Student: The target is a CspA family cold shock protein from Sphingomonadaceae: MTDEGGASSESARGEPGEAVYAATVKWFDVTRGFGFLIADDPAIGDILIHFSVLQEHGRRSLPEGARVECVAVRRQRGLQAREIRSIDVTNAIEPAKRPNDRVDRLKLVETAGPFVTVTVKWFNRLKGYGFVVRDSDSADIFVHMETLRLGHVEDVEPGDPLRARIVEGDKGPLVVAVERVD

The starting binder is a nanobody, numbered sequentially along its chain: QVQLQESGGGLVQAGGSLRLSCTTSGLTSSILIMSWFRQAPGEEREFVGAILWEGDLTDYADSVKGRFTISRDNAKNTFYLQMNSLKTEDTAVYYCAAFARVPGSTTRYEDYWGQGTQVTVSS

Predicted starting complex, target first:
């Protein structure tokens, strides 16, 4: 199963600072056509990826959690992917099954509870949704990207605290409003 | 942090051209992507196009491809939106946005927005 241990960071493409990295997709913004990878080596950090390097693979985006091997170059403003060598979606987060939660949230807000503190469990920009949890129970509480946009908190990461108003919907609890904890 | 100022909006006849400018200041070395968005009255904000700071890679919304071009002038810290063959449907407030690293972080990012500039295309 395991082989010789991740890809070497040897030279590639002849540019100084080019190297091969094993990485995991952090998120991808399909609207603007870019995202970030997290290199396996924690000292490396984030690698910027533009959809143009995915075209050879028949893709315009990557799902969160996909494994990639890429050639990246160190530029003035950070690492940028130049080539994707492989994509493994075995452990990637599935696209959203709920076709659309764009129902009028204003009507739902009328029945929502007060703002409470929740913690981001995960959020997938490709799927357009994620989940938060309350301290009071372990139930995953659904949150749509549009709710985050309306609350101006689009840059969430797992573990981030948020203030959220929650309603019990047909398919379980649903976040209908958010704001930053400040 | 990053501060943005749009200019160049105004009234133009359909079929005409207009060039918008977005002057950047503050911590501009943290900018990774510059984007243009627009918002017509009663509509949601709509993506127009973006340019990666390094590599000059661009992408545009289908509705503006072939008519709009994003470029930059590093000496002036300015990004441009050249709009040609304008249509009445292009009437909107145009915003530039900078996607940039949060100071002191290698893993957090924010969008910074300008105030917007009005473009009105008359028939």
């Amino acid at each position: 199963m395991t082989d010789e241990g991740g890809a070497s960071s040897e030279s590639a493409r002849g540019e100084p600072g080019e190297a091969v990295y094993a990485a995991t997709v952090k998120w991808f913004d399909v609207t603007r056509g870019f995202g970030f990878l997290i290199a396996d080596d924690p000292a490396i950090g984030d690698i910027l990826i533009h959809f143009s390097v995915l075209q050879e693979h028949g893709r315009r985006s990557l799902p969160e959690g996909a494994r990639v091997e890429c050639v990246a170059v160190r530029r003035q403003r950070g690492l940028q992917a130049r080539e994707i060598r492989s994509i493994d979606v075995t452990n990637a987060i599935e696209p959203a099954k709920r076709p659309n939660d764009r129902v009028d949230r204003l009507k739902l807000v009328e029945t929502a509870g007060p703002f409470v503190t929740v913690t981001v469990k995960w959020f997938n920009r490709l799927k357009g949704y994620g989940f938060v949890v309350r301290d009071s129970d372990s139930a995953d509480i659904f949150v749509h990207m549009e709710t985050l946009r309306l609350g101006h908190v689009e840059d969430v990461e797992p573990g981030d605290p948020l203030r959220a108003r929650i309603v019990e919907g047909d398919k379980g609890p649903l976040v209908v409003a958010v704001e930053r904890v400040d | 942090q990053v501060q943005l100022q749009e200019s160049g909006g105004g009234l133009v006849q359909a079929g005409g051209s207009l060039r918008l400018s977005c002057t950047t200041s503050g911590l501009t070395s943290s900018i990774l992507i510059m984007s243009w968005f627009r918002q017509a009255p009663g509509e949601e904000r709509e993506f127009v196009g973006a340019i990666l700071w390094e590599g000059d890679l661009t992408d545009y919304a289908d509705s503006v491809k072939g008519r709009f071009t994003i470029s930059r002038d590093n000496a002036k810290n300015t990004f441009y939106l050249q709009m040609n063959s304008l249509k009445t449907e292009d009437t909107a407030v145009y915003y530039c946005a900078a996607f940039a690293r949060v100071p002191g972080s290698t893993t957090r990012y924010e969008d910074y927005w300008g105030q917007g500039t009005q473009v009105t295309v008359s028939s």

Tutor: Nothing here has been measured, so every structure and every effect on binding is a computed prediction.

Student: Does L52F, in CDR2, weaken the binder's hold on the target?

Tutor: Yes, the predicted hold is far weaker. The binder's L52 rests against the target's L48 and H50, and with phenylalanine no reliable bound arrangement emerges. The ring may be too bulky for that spot. The starting design remains the baseline.

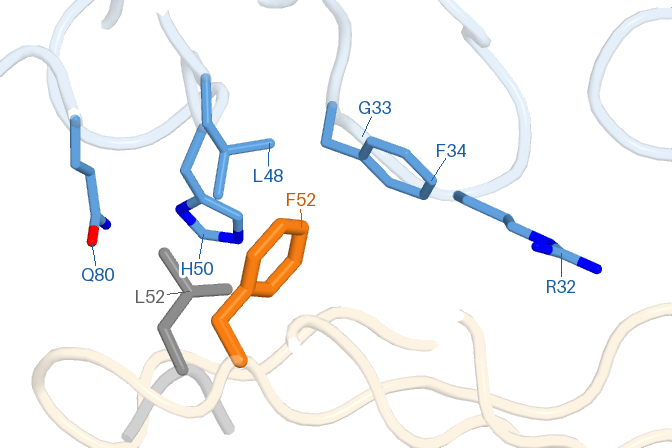
L52F near the target's F34, L48 and H50, with the old side chain gray, the new one orange and target residues blue. Each close-up shows one of several predicted models, with close polar atoms joined by dashes; some don't hold up in repeat predictions, and the text doesn't count them.

Student: Suppose we introduce R108L in CDR3. What happens to binding?

Tutor: Predicted binding increases greatly. The arginine forms salt bridges with the target's D155 and E157, whereas leucine makes no lasting contact, so the contacts don't explain the gain. Those bridges appear dispensable, and this variant becomes the baseline.

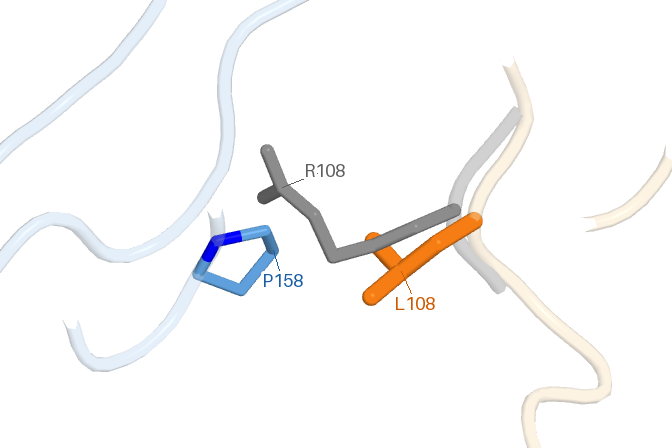
R108L near the target's P158, with the old binder overlaid on the new pose.

Student: Does the binder bind better with I33V in CDR1 and A50G in CDR2?

Tutor: Yes, it is predicted to bind better. Valine lies against the target's F34 as isoleucine does, and glycine gives up alanine's faint contact with the target's R32. Smaller residues may let the surfaces settle together, though neither change can be credited alone. Both join the baseline.

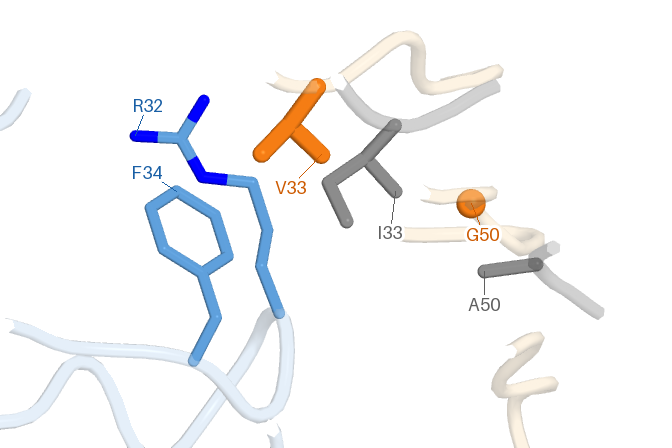
I33V and A50G with the target's R32 and F34.

Student: Does F99Y, in CDR3, loosen the hold?

Tutor: Yes, the modelled hold drops sharply. Either ring sits against the target's aromatic W27, F34 and F36. With tyrosine, the binder's L32 gains contact with the target's R77, but its R101, T107 and Y109 lose hydrogen bonds to the target's R77, K26 and D46, respectively. The added hydroxyl may fit poorly on this hydrophobic patch and disturb the loop. The baseline keeps F99.

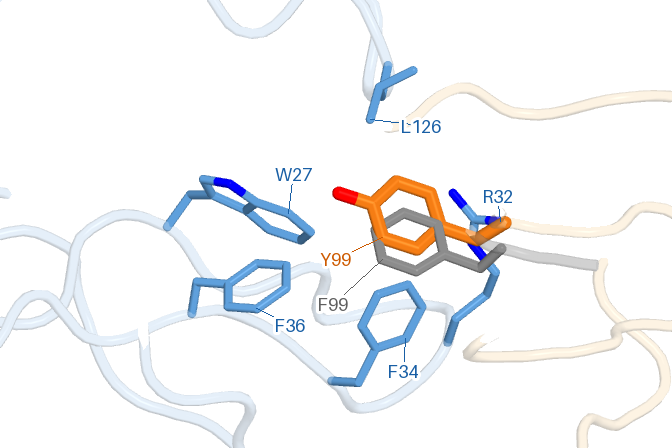
F99Y among the target's W27, F34 and F36.

Student: And if we introduce F99L instead?

Tutor: Predicted binding stays about level. Leucine keeps the target's F34 and F36 but no longer reaches W27. As the pose shifts, the binder's L32 settles against the target's F36 and R77, and its Y109 against the target's D46, perhaps compensating. Position 99 seems to need hydrophobic character more than a ring. The baseline is unchanged.

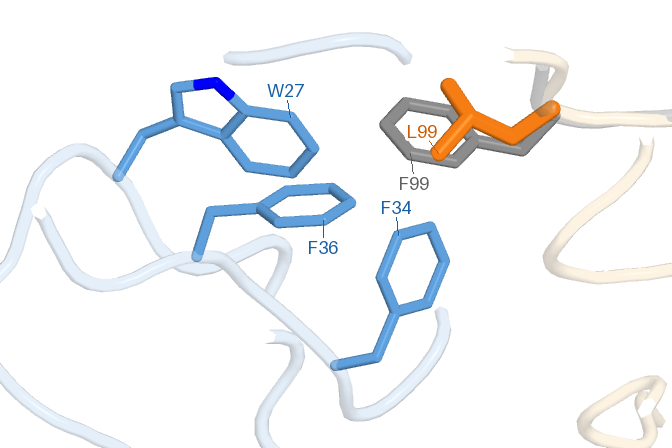
F99L by the target's W27, F34 and F36, with the old binder superimposed on the new pose.

Student: Is binding better with T28S in CDR1 and T58D in CDR2?

Tutor: No, it is predicted to be worse. Position 28 still hydrogen-bonds to the target's R77 through its own backbone, and position 58 still only grazes the target's H50 and F51. The binder moves, however: its L32 gains contact with the target's F36 and R77, while its T107 and Y109 lose their hydrogen bonds to the target's K26 and D46. Those losses may be the cost, but I can't assign them to either change. Neither is kept.

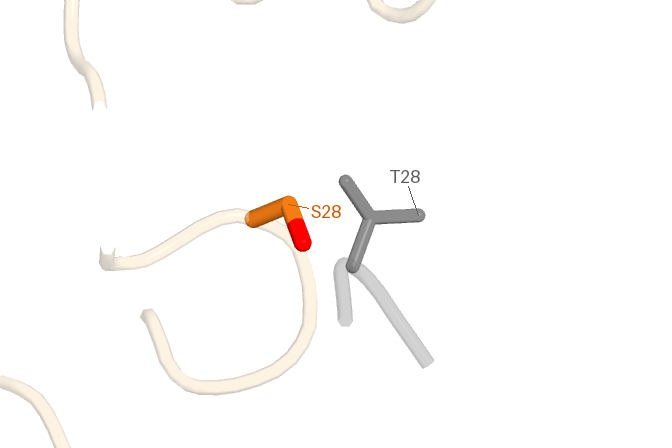
T28S, with no target residue near enough to be drawn.

Student: Do L32Q and V33N in CDR1, with V102H in CDR3, reduce the hold?

Tutor: Yes, the computed hold is greatly reduced, and the pose shifts. Glutamine replaces leucine's light contact with the target's F36 and R77 by a hydrogen bond to the R77 backbone. Asparagine stays against the target's F34, and position 102 has no steady partner either way. Polar amides may be poor neighbors for these aromatic rings, although the three changes aren't separated. The baseline stands.

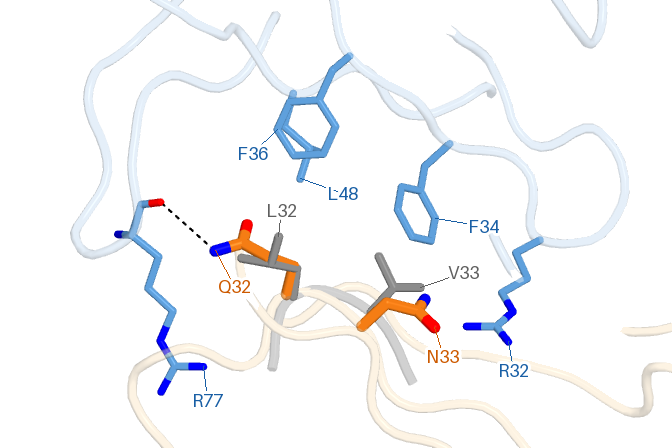
L32Q and V33N near the target's F34, F36 and R77.

Student: What happens to binding if we introduce Y109S in CDR3?

Tutor: Predicted binding falls steeply. Tyrosine lays its ring on the target's F36 and hydrogen-bonds to the target's D46, while serine merely brushes the target's R32. In the shifted pose, the binder's T107 also loses its bond to the target's K26. New contacts, from the binder's L32 to the target's F36 and a salt bridge from its R101 to the target's D46, don't make up for this. Serine is probably too short to do either of tyrosine's jobs, and Y109 stays.

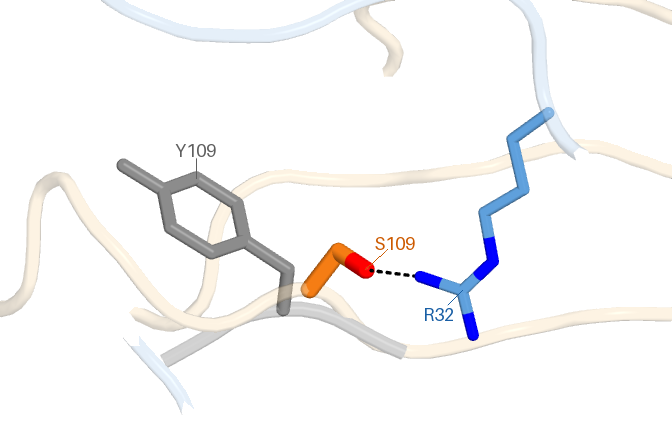
Y109S and the target's R32, with the old binder overlaid on the new pose.

Student: Does the binder do better with G55Q, D56E and L57P in CDR2?

Tutor: No, binding is expected to be worse. Glycine only skims the target's R75, and glutamine adds a hydrogen bond to the target's Q80, but the pose shifts and the binder's E54 loses its backbone bond to that same residue. Proline gives up leucine's contact with the target's H50, and position 56 remains without a steady partner. Removing a flexible glycine and adding a rigid proline could together reshape the loop. None of the three is carried forward.

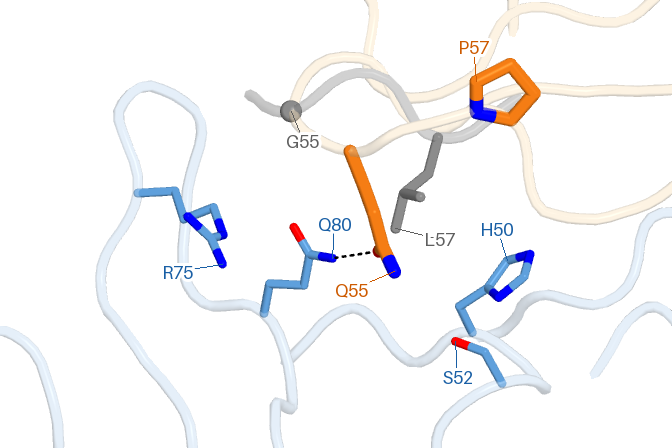
G55Q and L57P near the target's H50, R75 and Q80.

Student: Do L57K and T58L in CDR2, combined with F99L in CDR3, weaken the hold?

Tutor: No, the predicted hold becomes firmer. Lysine still lies against the target's H50, plausibly using its long carbon chain, and position 58 still just skims the target's H50 and F51. L99 contacts the target's F34 and F36 but not W27, and the shifted pose brings the binder's L32 onto the target's F36 and its Y109 against the target's D46. Since F99L alone is about neutral, the gain probably needs one or both CDR2 changes, though their contacts don't show why. All three enter the baseline.

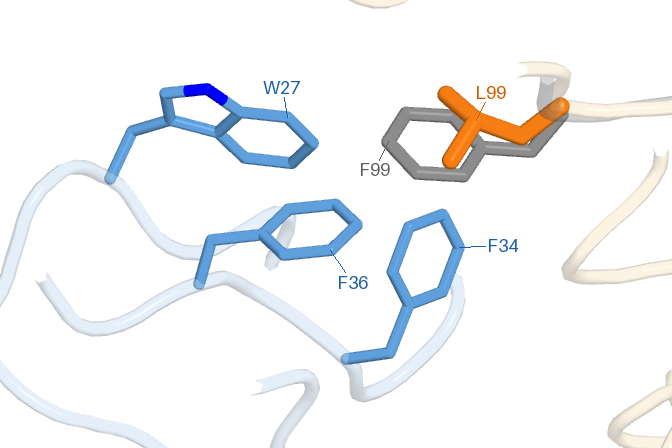
F99L beside the target's W27, F34 and F36, with the old binder laid over the new pose.

Student: Suppose we introduce S29N in CDR1. How does binding respond?

Tutor: Predicted binding barely moves. The pose shifts, but position 29 keeps its hydrogen bond to the target's R77. That bond comes from the binder's backbone, which may be why the side chain swap matters little. The baseline keeps serine.

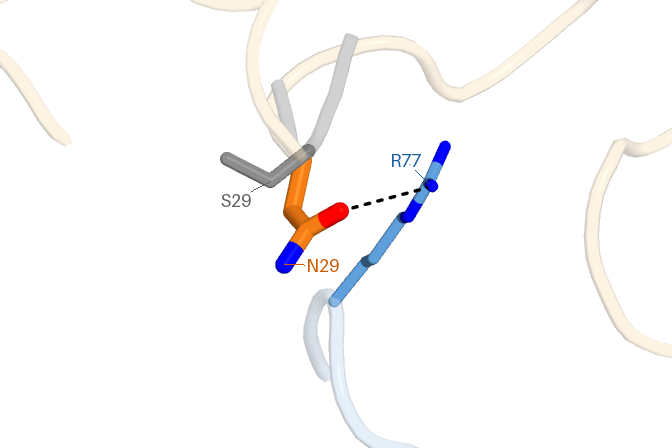
S29N and the target's R77, with the old binder superimposed on the new pose.

Student: Is binding better with E54L in CDR2 and L108Y in CDR3?

Tutor: No, it is predicted to be far worse. The binder's E54 lies along the target's R75, Q76 and R77, hydrogen-bonding to the backbones of Q76 and R77 and, through its own backbone, to the target's Q80. In the shifted pose, leucine touches the target's L48, R75 and R77 but makes none of those bonds. Position 108 has no lasting contact before or after, so the lost network is the likelier cause, though it isn't isolated. Both changes are dropped.

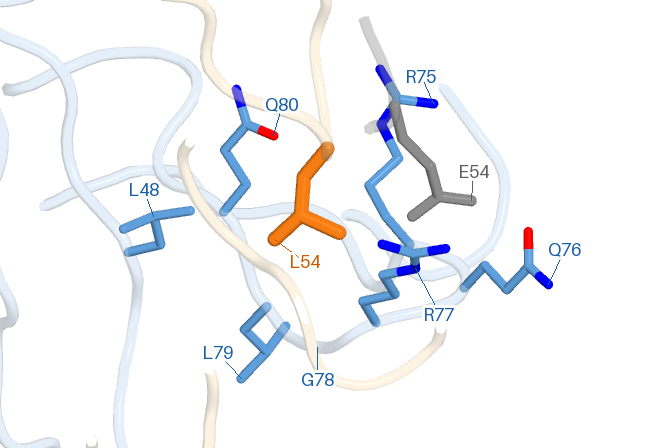
E54L beside the target's L48, R75, Q76, R77 and Q80.

Student: Do L52R and E54Q, both in CDR2, reduce the hold?

Tutor: Yes, the predicted hold is much reduced, with no trustworthy pose from which to read new contacts. Arginine puts a long, charged side chain where leucine meets the target's L48 and H50, and glutamine removes a negative charge beside the target's R75 and R77. Either could be responsible, so the baseline retains L52 and E54.

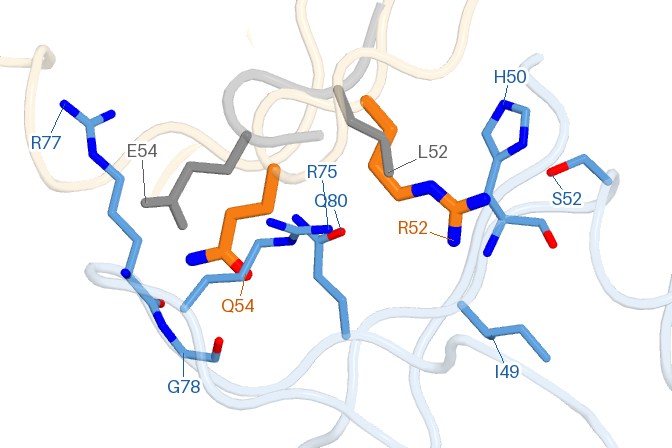
L52R and E54Q near the target's H50, R75, R77 and Q80, with the variant laid onto the earlier design's pose.

Student: What happens to binding with G104R and S105E in CDR3?

Tutor: Modelled binding stays roughly the same. Position 104 has no steady partner either way, and glutamate loses serine's slight contact with the target's K171. The pose shifts and the binder's T107 comes against the target's D46. This stretch probably lies outside the core of the interface. The baseline doesn't change.

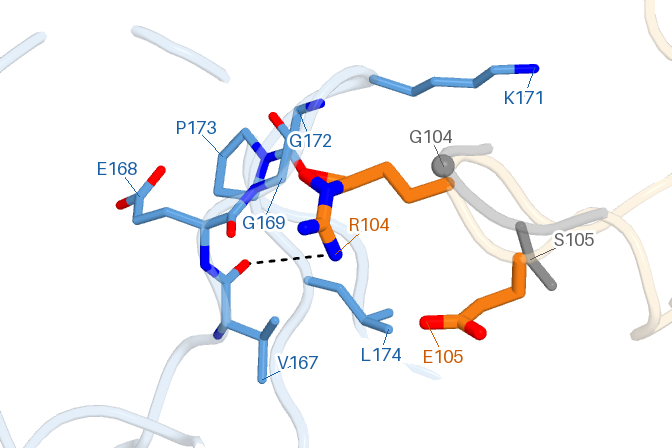
G104R and S105E near the target's stretch from V167 to L174, including K171, with the old binder overlaid on the new pose.

Student: Does the binder bind better with L99Y, P103R and Y109E in CDR3?

Tutor: No, predicted binding is far worse, and the pose moves. Y99 adds the target's W27 and L126 to its contacts with F34 and F36, while position 103 remains free of steady contacts. E109 stays on the target's F36 and forms a salt bridge with the target's K26, but it loses tyrosine's contact with the target's W27 and hydrogen bond to D46, placing a negative charge near that aspartate. The changes aren't separated here, but F99Y and Y109S each lower predicted binding alone, making both positions suspects. None is kept.

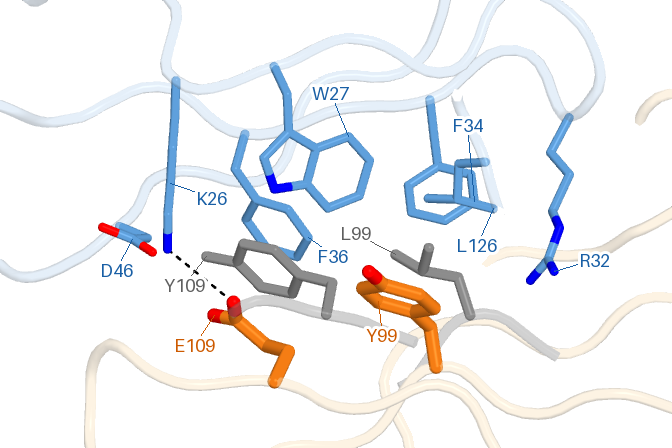
L99Y and Y109E among the target's K26, W27, F34, F36 and D46.

Student: Which design is best overall?

Tutor: The one carrying I33V, A50G, L57K, T58L, F99L and R108L. It has a confidently modelled interface and is predicted to bind far better than the start: QVQLQESGGGLVQAGGSLRLSCTTSGLTSSILVMSWFRQAPGEEREFVGGILWEGDKLDYADSVKGRFTISRDNAKNTFYLQMNSLKTEDTAVYYCAALARVPGSTTLYEDYWGQGTQVTVSS

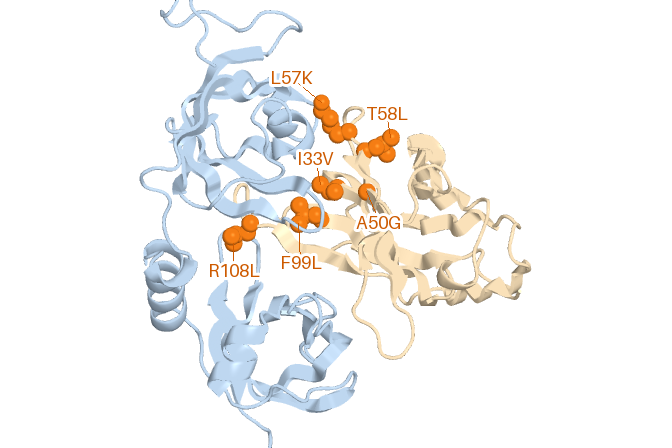
The whole final complex, with the target pale blue, the binder pale orange and side chains that differ from the start as orange spheres.

Student: So what does this target want from a binder?

Tutor: The predictions favor hydrophobic cover for the target's W27, F34 and F36, supplied by the binder's L32, V33, leucine or phenylalanine at 99, and Y109, which also hydrogen-bonds to the target's D46. They favor leucine at binder position 52, against the target's L48 and H50, and glutamate at 54, along the target's R75 to R77.

The target's R77 is also held by the backbones of the binder's T28, S29 and I31, and by its W53 and R101. The binder's F37, F47 and D111 meet the target's R32, and its D59 pairs with the target's R60, though these side chains are never varied.

On the binder, the predictions prefer leucine to arginine at 108 and tolerate the swaps at 29, 104 and 105. They argue against phenylalanine at 52, tyrosine at 99 and serine at 109. Less certainly, since these changes come in groups, they discourage polar residues at 32 and 33, arginine at 52, replacing E54, proline at 57 and a negative charge at 109, beside the target's D46.